Reading a nanobody interface on an FMN-binding protein

The starting design is a nanobody of 119 residues, with this sequence: EVQLLESGGGLVQPGGSLRLSCAASGRFFSRLKMAWFRQAPGKERELVSEIKLNGRTNYADSVKGRFTISRDNSKNTLYLQMNSLKPEDTAVYYCNAKRVLVDINDDYWGQGTLVTVSS

Its target is an FMN-binding protein from Oenococcus oeni, possibly a single domain of it: AQAGNHKTIKIDNTAKLQNGTYKLAEKNYDHGYRIVFSITVANGKLTKSNFDYVNKKGKSKTDDAAYEKAMKKANGVGPKEYIPKLNEELIKAYGSKEPSAVVDTVSGATESSNLFVIYAQQLIDRAQAGNHKT

Co-folded model of the target and the binder:
């Protein structure tokens, strides 16, 4: 039921992104982790995407070996696989010739992919407007 | 800035159904965690149902199996389908929208819509 609502990040290829680093972070933790996410724009182009889950000590979910093992067993993929994949997909989608970027959901990590798309759109909108509060 | 307007309340017999809507004005509906609360006379306001950004839903025990929350981001609208209504469901129902990030604490409420379940 989520597929049609959160698969697309809308980028107006005729508008330049404003250079800088744009970031957000969830305030509250869920099962010990919260999302942090930044993007970097250089020369008007998206060059970095750093979505991650971090615990209260700031440690990445990709460093949680027990979680990785359990999630791989249950879902076939863990944070070491899906987190870099999501970030890579945004960079690829932005660099495409299409006016709108589409981020493919990562199989086995659908909820994280949906949140990724929602938050990535917020960061892209900020970069297009030069405004950190959208 | 988000403004929320509920509709769909009314008088209904026990066992009946109603569908509540909450129209959101403003932009960024898809970025909000949405919920329905209700408050009966003489009682504290209570969470009825919520739908999180990731699409997960949660329901108060008293309404599980009878109520369904949903959202339509293309219409900026939150819904509550209420089936098998009981007199204890009588309350003013409020739409709530939240966005809680570091440096952002948005919490919006509608004015409410009255649901009366009575024979």

Numbering runs sequentially along each chain, without an antibody scheme. All structures and outcomes here come from computer prediction, and real binding may differ.

The binder's CDR1 and CDR2 loops rest against a helical stretch of the target, with R31, L53, N54 and R56 making the contacts. CDR3, from R99 to V102, lies along the target's A25 to K27 and reaches toward its C-terminus. Each mutant is made from the running best, initially this design, and compared with it.

Binder L53, in CDR2, packs against the target's L115 and Y119. Could you say whether the binder attaches better after L53W?

Prediction: No, it attaches far less well, and no reliable pose emerges. Tryptophan's double ring may not fit where leucine sits against the helix.

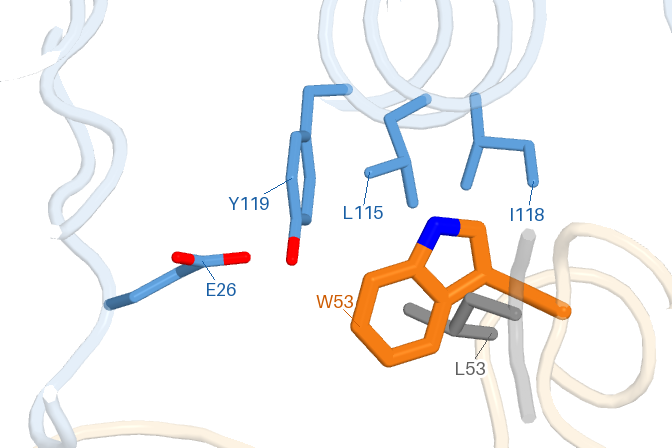
L53W laid onto the earlier design's pose near target E26, L115, I118 and Y119, with the old side chain gray, the new one orange and target residues blue. Dashes in these pictures mark polar contacts in a single prediction; the description keeps to bonds found in a majority of the models.

Binder R56, in CDR2, packs on the target's E111 and forms a salt bridge with it. Could R56W cost the binder some grip?

Prediction: Yes, the grip loosens. Tryptophan touches the target's D30 and E111 and hydrogen-bonds to E111, while CDR3 gains backbone bonds to target K27. These gains apparently cannot replace a positive charge beside acidic residues.

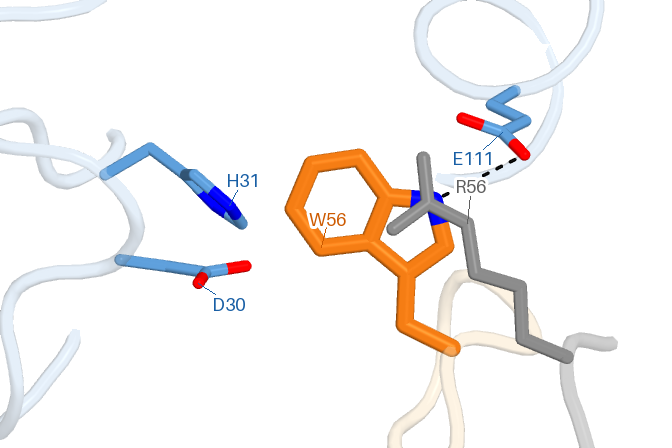
R56W with target D30, H31 and E111.

Binder R31, in CDR1, lies on the target's Q122, pairs with its D125 and hydrogen-bonds to its T134 backbone, while L53 meets its L115 and Y119. True or false: R31L with L53M would boost affinity.

Prediction: False; affinity drops sharply, and the placement becomes uncertain. Leucine cannot form a salt bridge and methionine reshapes a hydrophobic contact, but their effects cannot be separated.

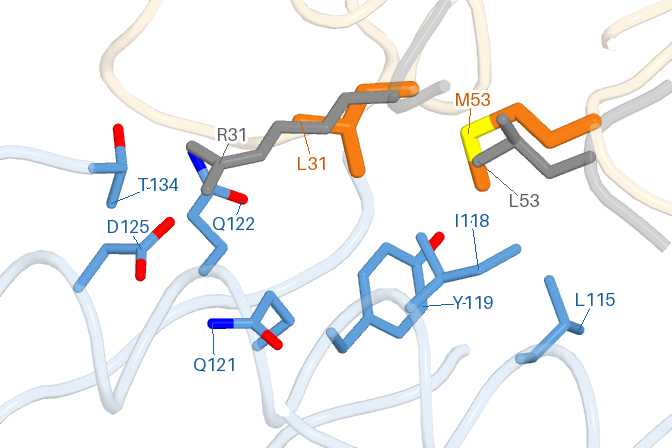
R31L and L53M with target L115, I118, Y119, Q122, D125 and T134.

Binder S30, in CDR1, only grazes the target's I118, and D103, in CDR3, its K133. Tell me plainly whether S30R with D103S helps or harms binding.

Prediction: It harms greatly, leaving no dependable pose. Such faint contacts do not explain the loss, and either substitution could be responsible.

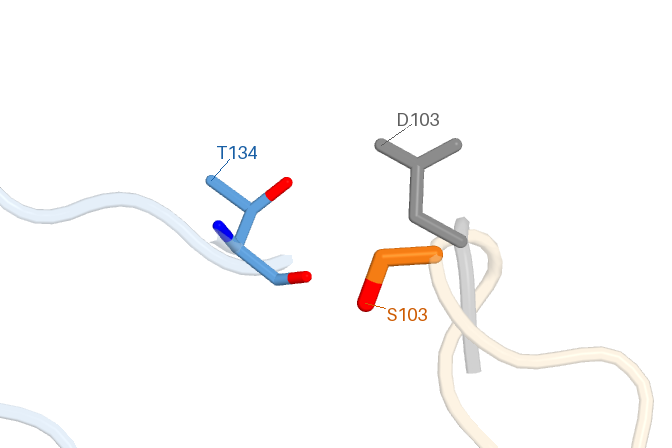
D103S with target T134.

Binder L101, in CDR3, nestles against the target's A25, E26 and Y119. Does the binder attach better after L101F?

Prediction: No, it attaches much less well and finds no settled position. Phenylalanine is also hydrophobic, so its larger, flat shape is the likely problem.

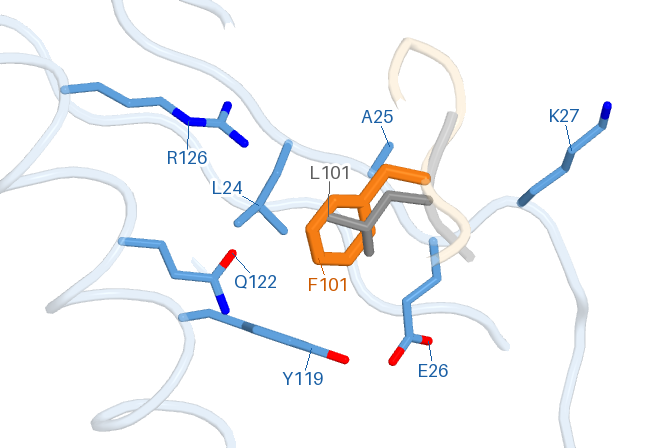
L101F with target L24, A25, E26, K27 and Y119.

Binder L53 still rests on the target's L115 and Y119. Could L53K weaken the binder's hold?

Prediction: Yes, the hold weakens greatly, with no trustworthy pose. Lysine brings a charge to a largely nonpolar patch, where burying it is probably costly.

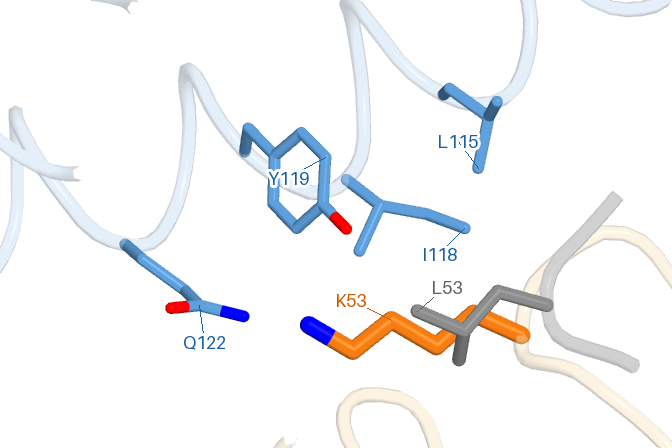
L53K with target L115, I118, Y119 and Q122.

Binder S30 brushes the target's I118, and K52, in CDR2, has no lasting target contact. True or false: S30G with K52N would raise affinity.

Prediction: True, affinity goes up, and this mutant becomes the running best. Neither new residue gains a contact. Elsewhere, binder R99 and V100 form backbone hydrogen bonds with target K27, and V100 trades its packing on K27 for the target's Y119. Binder L53 loses target L115, and L101 loses target A25. The loops may settle differently, though neither substitution can be credited alone.

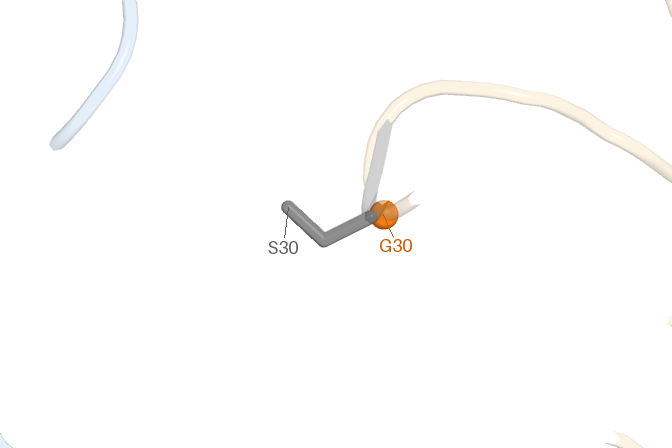
S30G, with no target residue close enough to be drawn.

Binder L53 now packs on the target's I118 and Y119, and L101 on its L24, E26 and Y119. Does L53S with L101K help or harm?

Prediction: It harms severely, and no clear binding arrangement appears. The two leucines that meet target Y119 become polar or charged together, which plausibly dismantles the hydrophobic center of the interface.

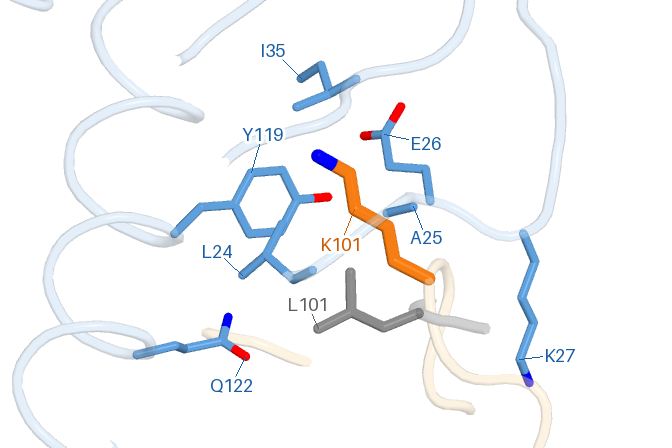
L101K laid onto the earlier design's pose, with target L24, A25, E26, K27 and Y119.

Binder L101 keeps its place against the target's L24, E26 and Y119. Would you say the binder attaches better after L101G?

Prediction: No, it attaches far less well, without a convincing pose. Glycine probably leaves a hollow and loosens the loop. Given the phenylalanine result, this spot seems to need a side chain close to leucine's size.

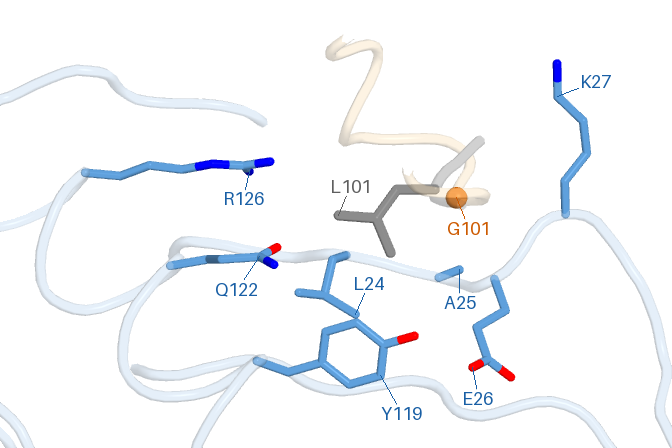
L101G with target L24, A25, E26, K27 and Y119.

Binder R31 contacts the target's Q122 and D125, and L101 its L24, E26 and Y119. Could R31L with L101M cost some grip?

Prediction: Yes, the grip loosens greatly and the pose is left in doubt. The cause could be the missing salt bridge, methionine's unbranched shape, or both.

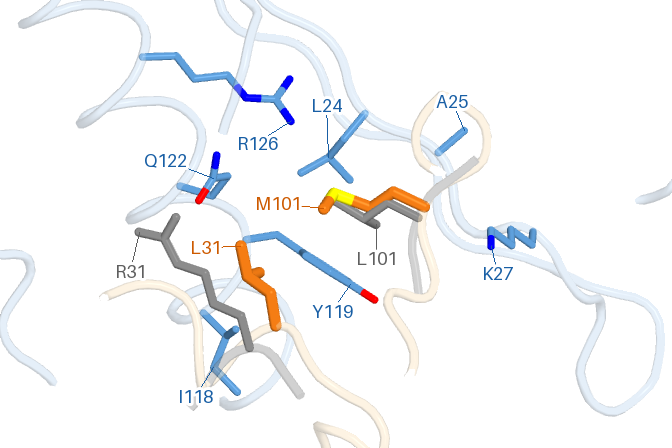
L101M and R31L with target L24, A25, K27, Y119 and Q122.

In the running best, binder R56 forms salt bridges with the target's D30 and E111. True or false: R56G would boost affinity.

Prediction: False; affinity falls steeply, and the binder cannot be placed reliably. Tryptophan and glycine both remove the charge, but glycine also offers no packing, which may explain its larger cost.

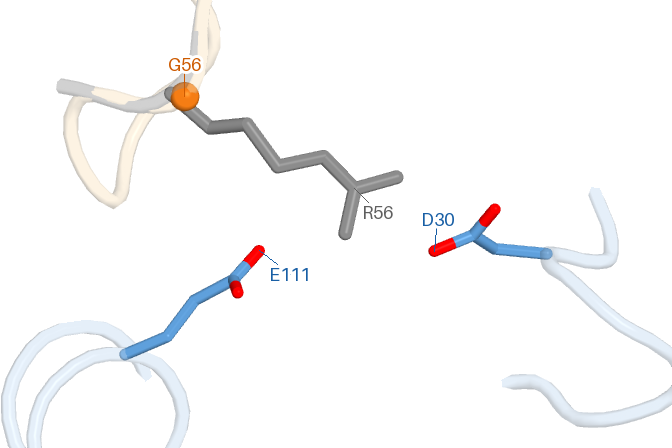
R56G laid onto the earlier design's pose, with target D30 and E111.

Binder N54, in CDR2, rests against the target's L115. Plainly put, does N54I help or harm binding?

Prediction: It helps, and the mutant becomes the running best, keeping S30G and K52N. Isoleucine packs on the target's E111 and N114 as well as L115. Its branched, nonpolar side chain likely covers this part of the helix better than a polar amide does.

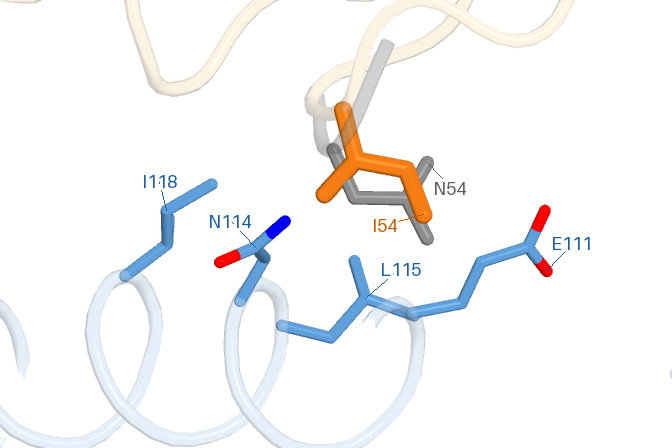
N54I with target E111, N114, L115 and I118.

Binder F28, in CDR1, makes only glancing contact with the target's T134. Does the binder attach better after F28S?

Prediction: No, it attaches less well. Serine has no persistent target contact. So little is lost at the interface that the ring may matter more for supporting its own loop.

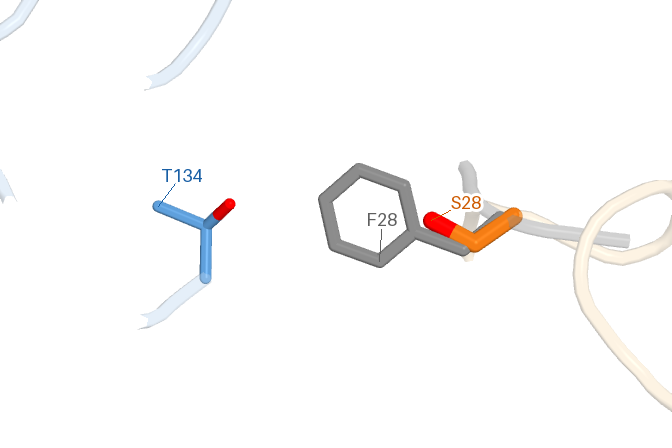
F28S with target T134.

Binder R31 engages the target's Q122, D125 and T134, while R56 pairs with its D30 and E111. Could R31V with R56G loosen the grip?

Prediction: Yes, by a wide margin. Valine packs on the target's Y119 and Q122, but the salt bridges of both arginines vanish, as do backbone bonds from binder R99 and I104 to target K27. New packing by binder F28 and L53 does not compensate. R56G was already very costly alone, so valine's share is unclear.

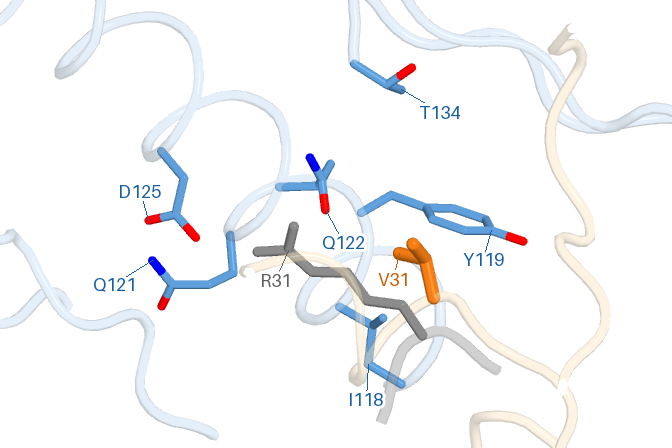
R31V with target I118, Y119, Q122, D125 and T134.

Binder I104, in CDR3, makes a backbone hydrogen bond with the target's K27. True or false: I104N would increase affinity.

Prediction: False; affinity goes down. The bond survives and binder D103 gains packing on target T134, so the contacts do not account for the decline. Isoleucine may help hold CDR3 in shape.

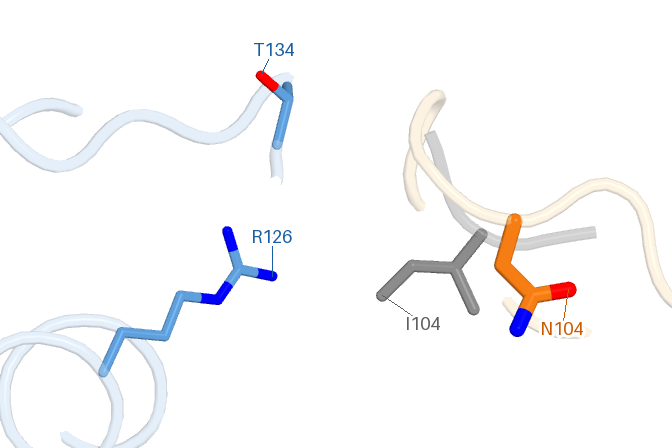
I104N with target R126 and T134.

Binder L53 spans the target's I118 and Y119. Tell me whether L53V helps or harms.

Prediction: It harms considerably. Valine keeps target I118 but loses Y119, probably because it is one carbon shorter. Hydrophobicity alone seems insufficient here.

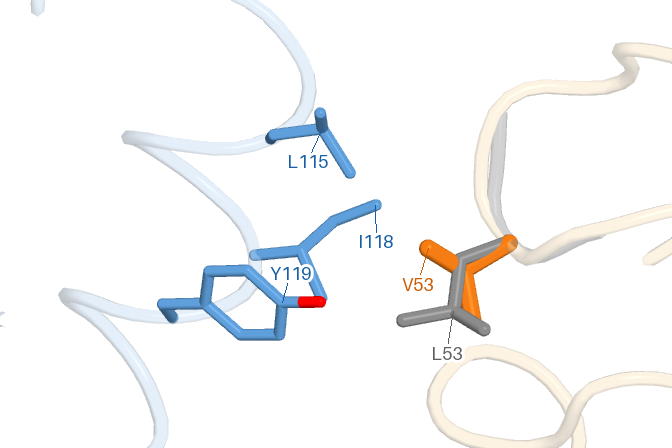
L53V with target L115, I118 and Y119.

With binder L53 still against the target's I118 and Y119, does the binder attach better after L53S alone?

Prediction: No, it attaches far less well, and no firm pose is found. Small, polar serine likely leaves the patch uncovered. Since bulkier, shorter and charged replacements also fare poorly, leucine's particular fit appears to matter.

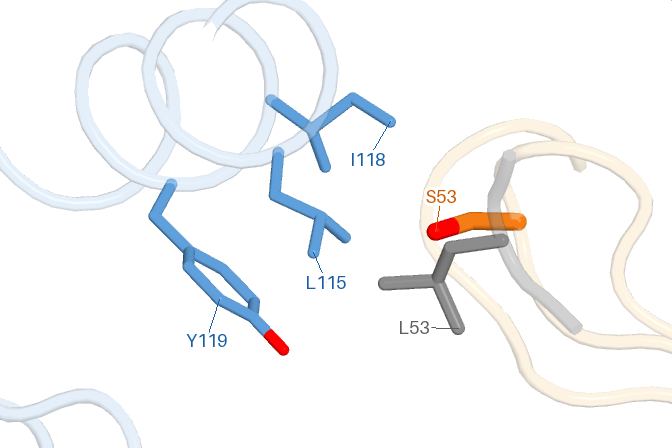
L53S with target L115, I118 and Y119.

The best design overall carries S30G, K52N and N54I. It is predicted to bind far better than the starting design, with a confidently modelled interface. Its sequence is: EVQLLESGGGLVQPGGSLRLSCAASGRFFGRLKMAWFRQAPGKERELVSEINLIGRTNYADSVKGRFTISRDNSKNTLYLQMNSLKPEDTAVYYCNAKRVLVDINDDYWGQGTLVTVSS

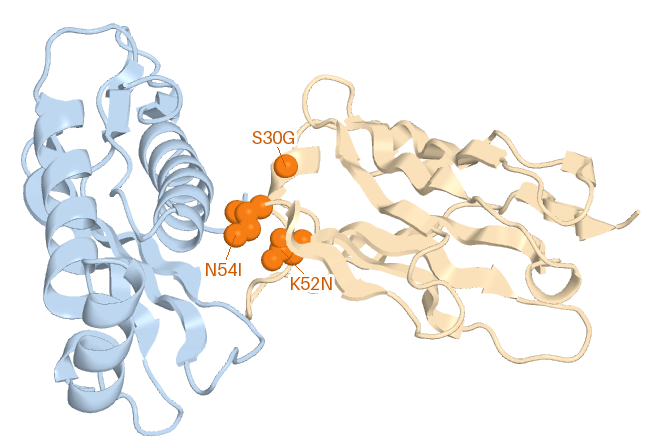
The final complex, with the target pale blue, the binder pale orange and the side chains that differ from the start as orange spheres.

For this target, the predictions favor a closely fitted hydrophobic center flanked by salt bridges. Leucines at binder positions 53 and 101 meet the target's Y119, and isoleucine at 54 extends the packing over its E111, N114 and L115. Binder position 56 favors arginine, facing the target's D30 and E111. Arginine at 31, paired with target D125, also looks worth keeping, though it is never changed alone. CDR3 holds the target's A25 and K27 through backbone hydrogen bonds, and binder G30 and N52 are favored as a pair.

The predictions argue against enlarging, shrinking or adding charge to either central leucine, and against removing the charge at 56. They also disfavor S30R combined with D103S, and small polar replacements for binder F28 or I104, even though those side chains contribute little direct contact.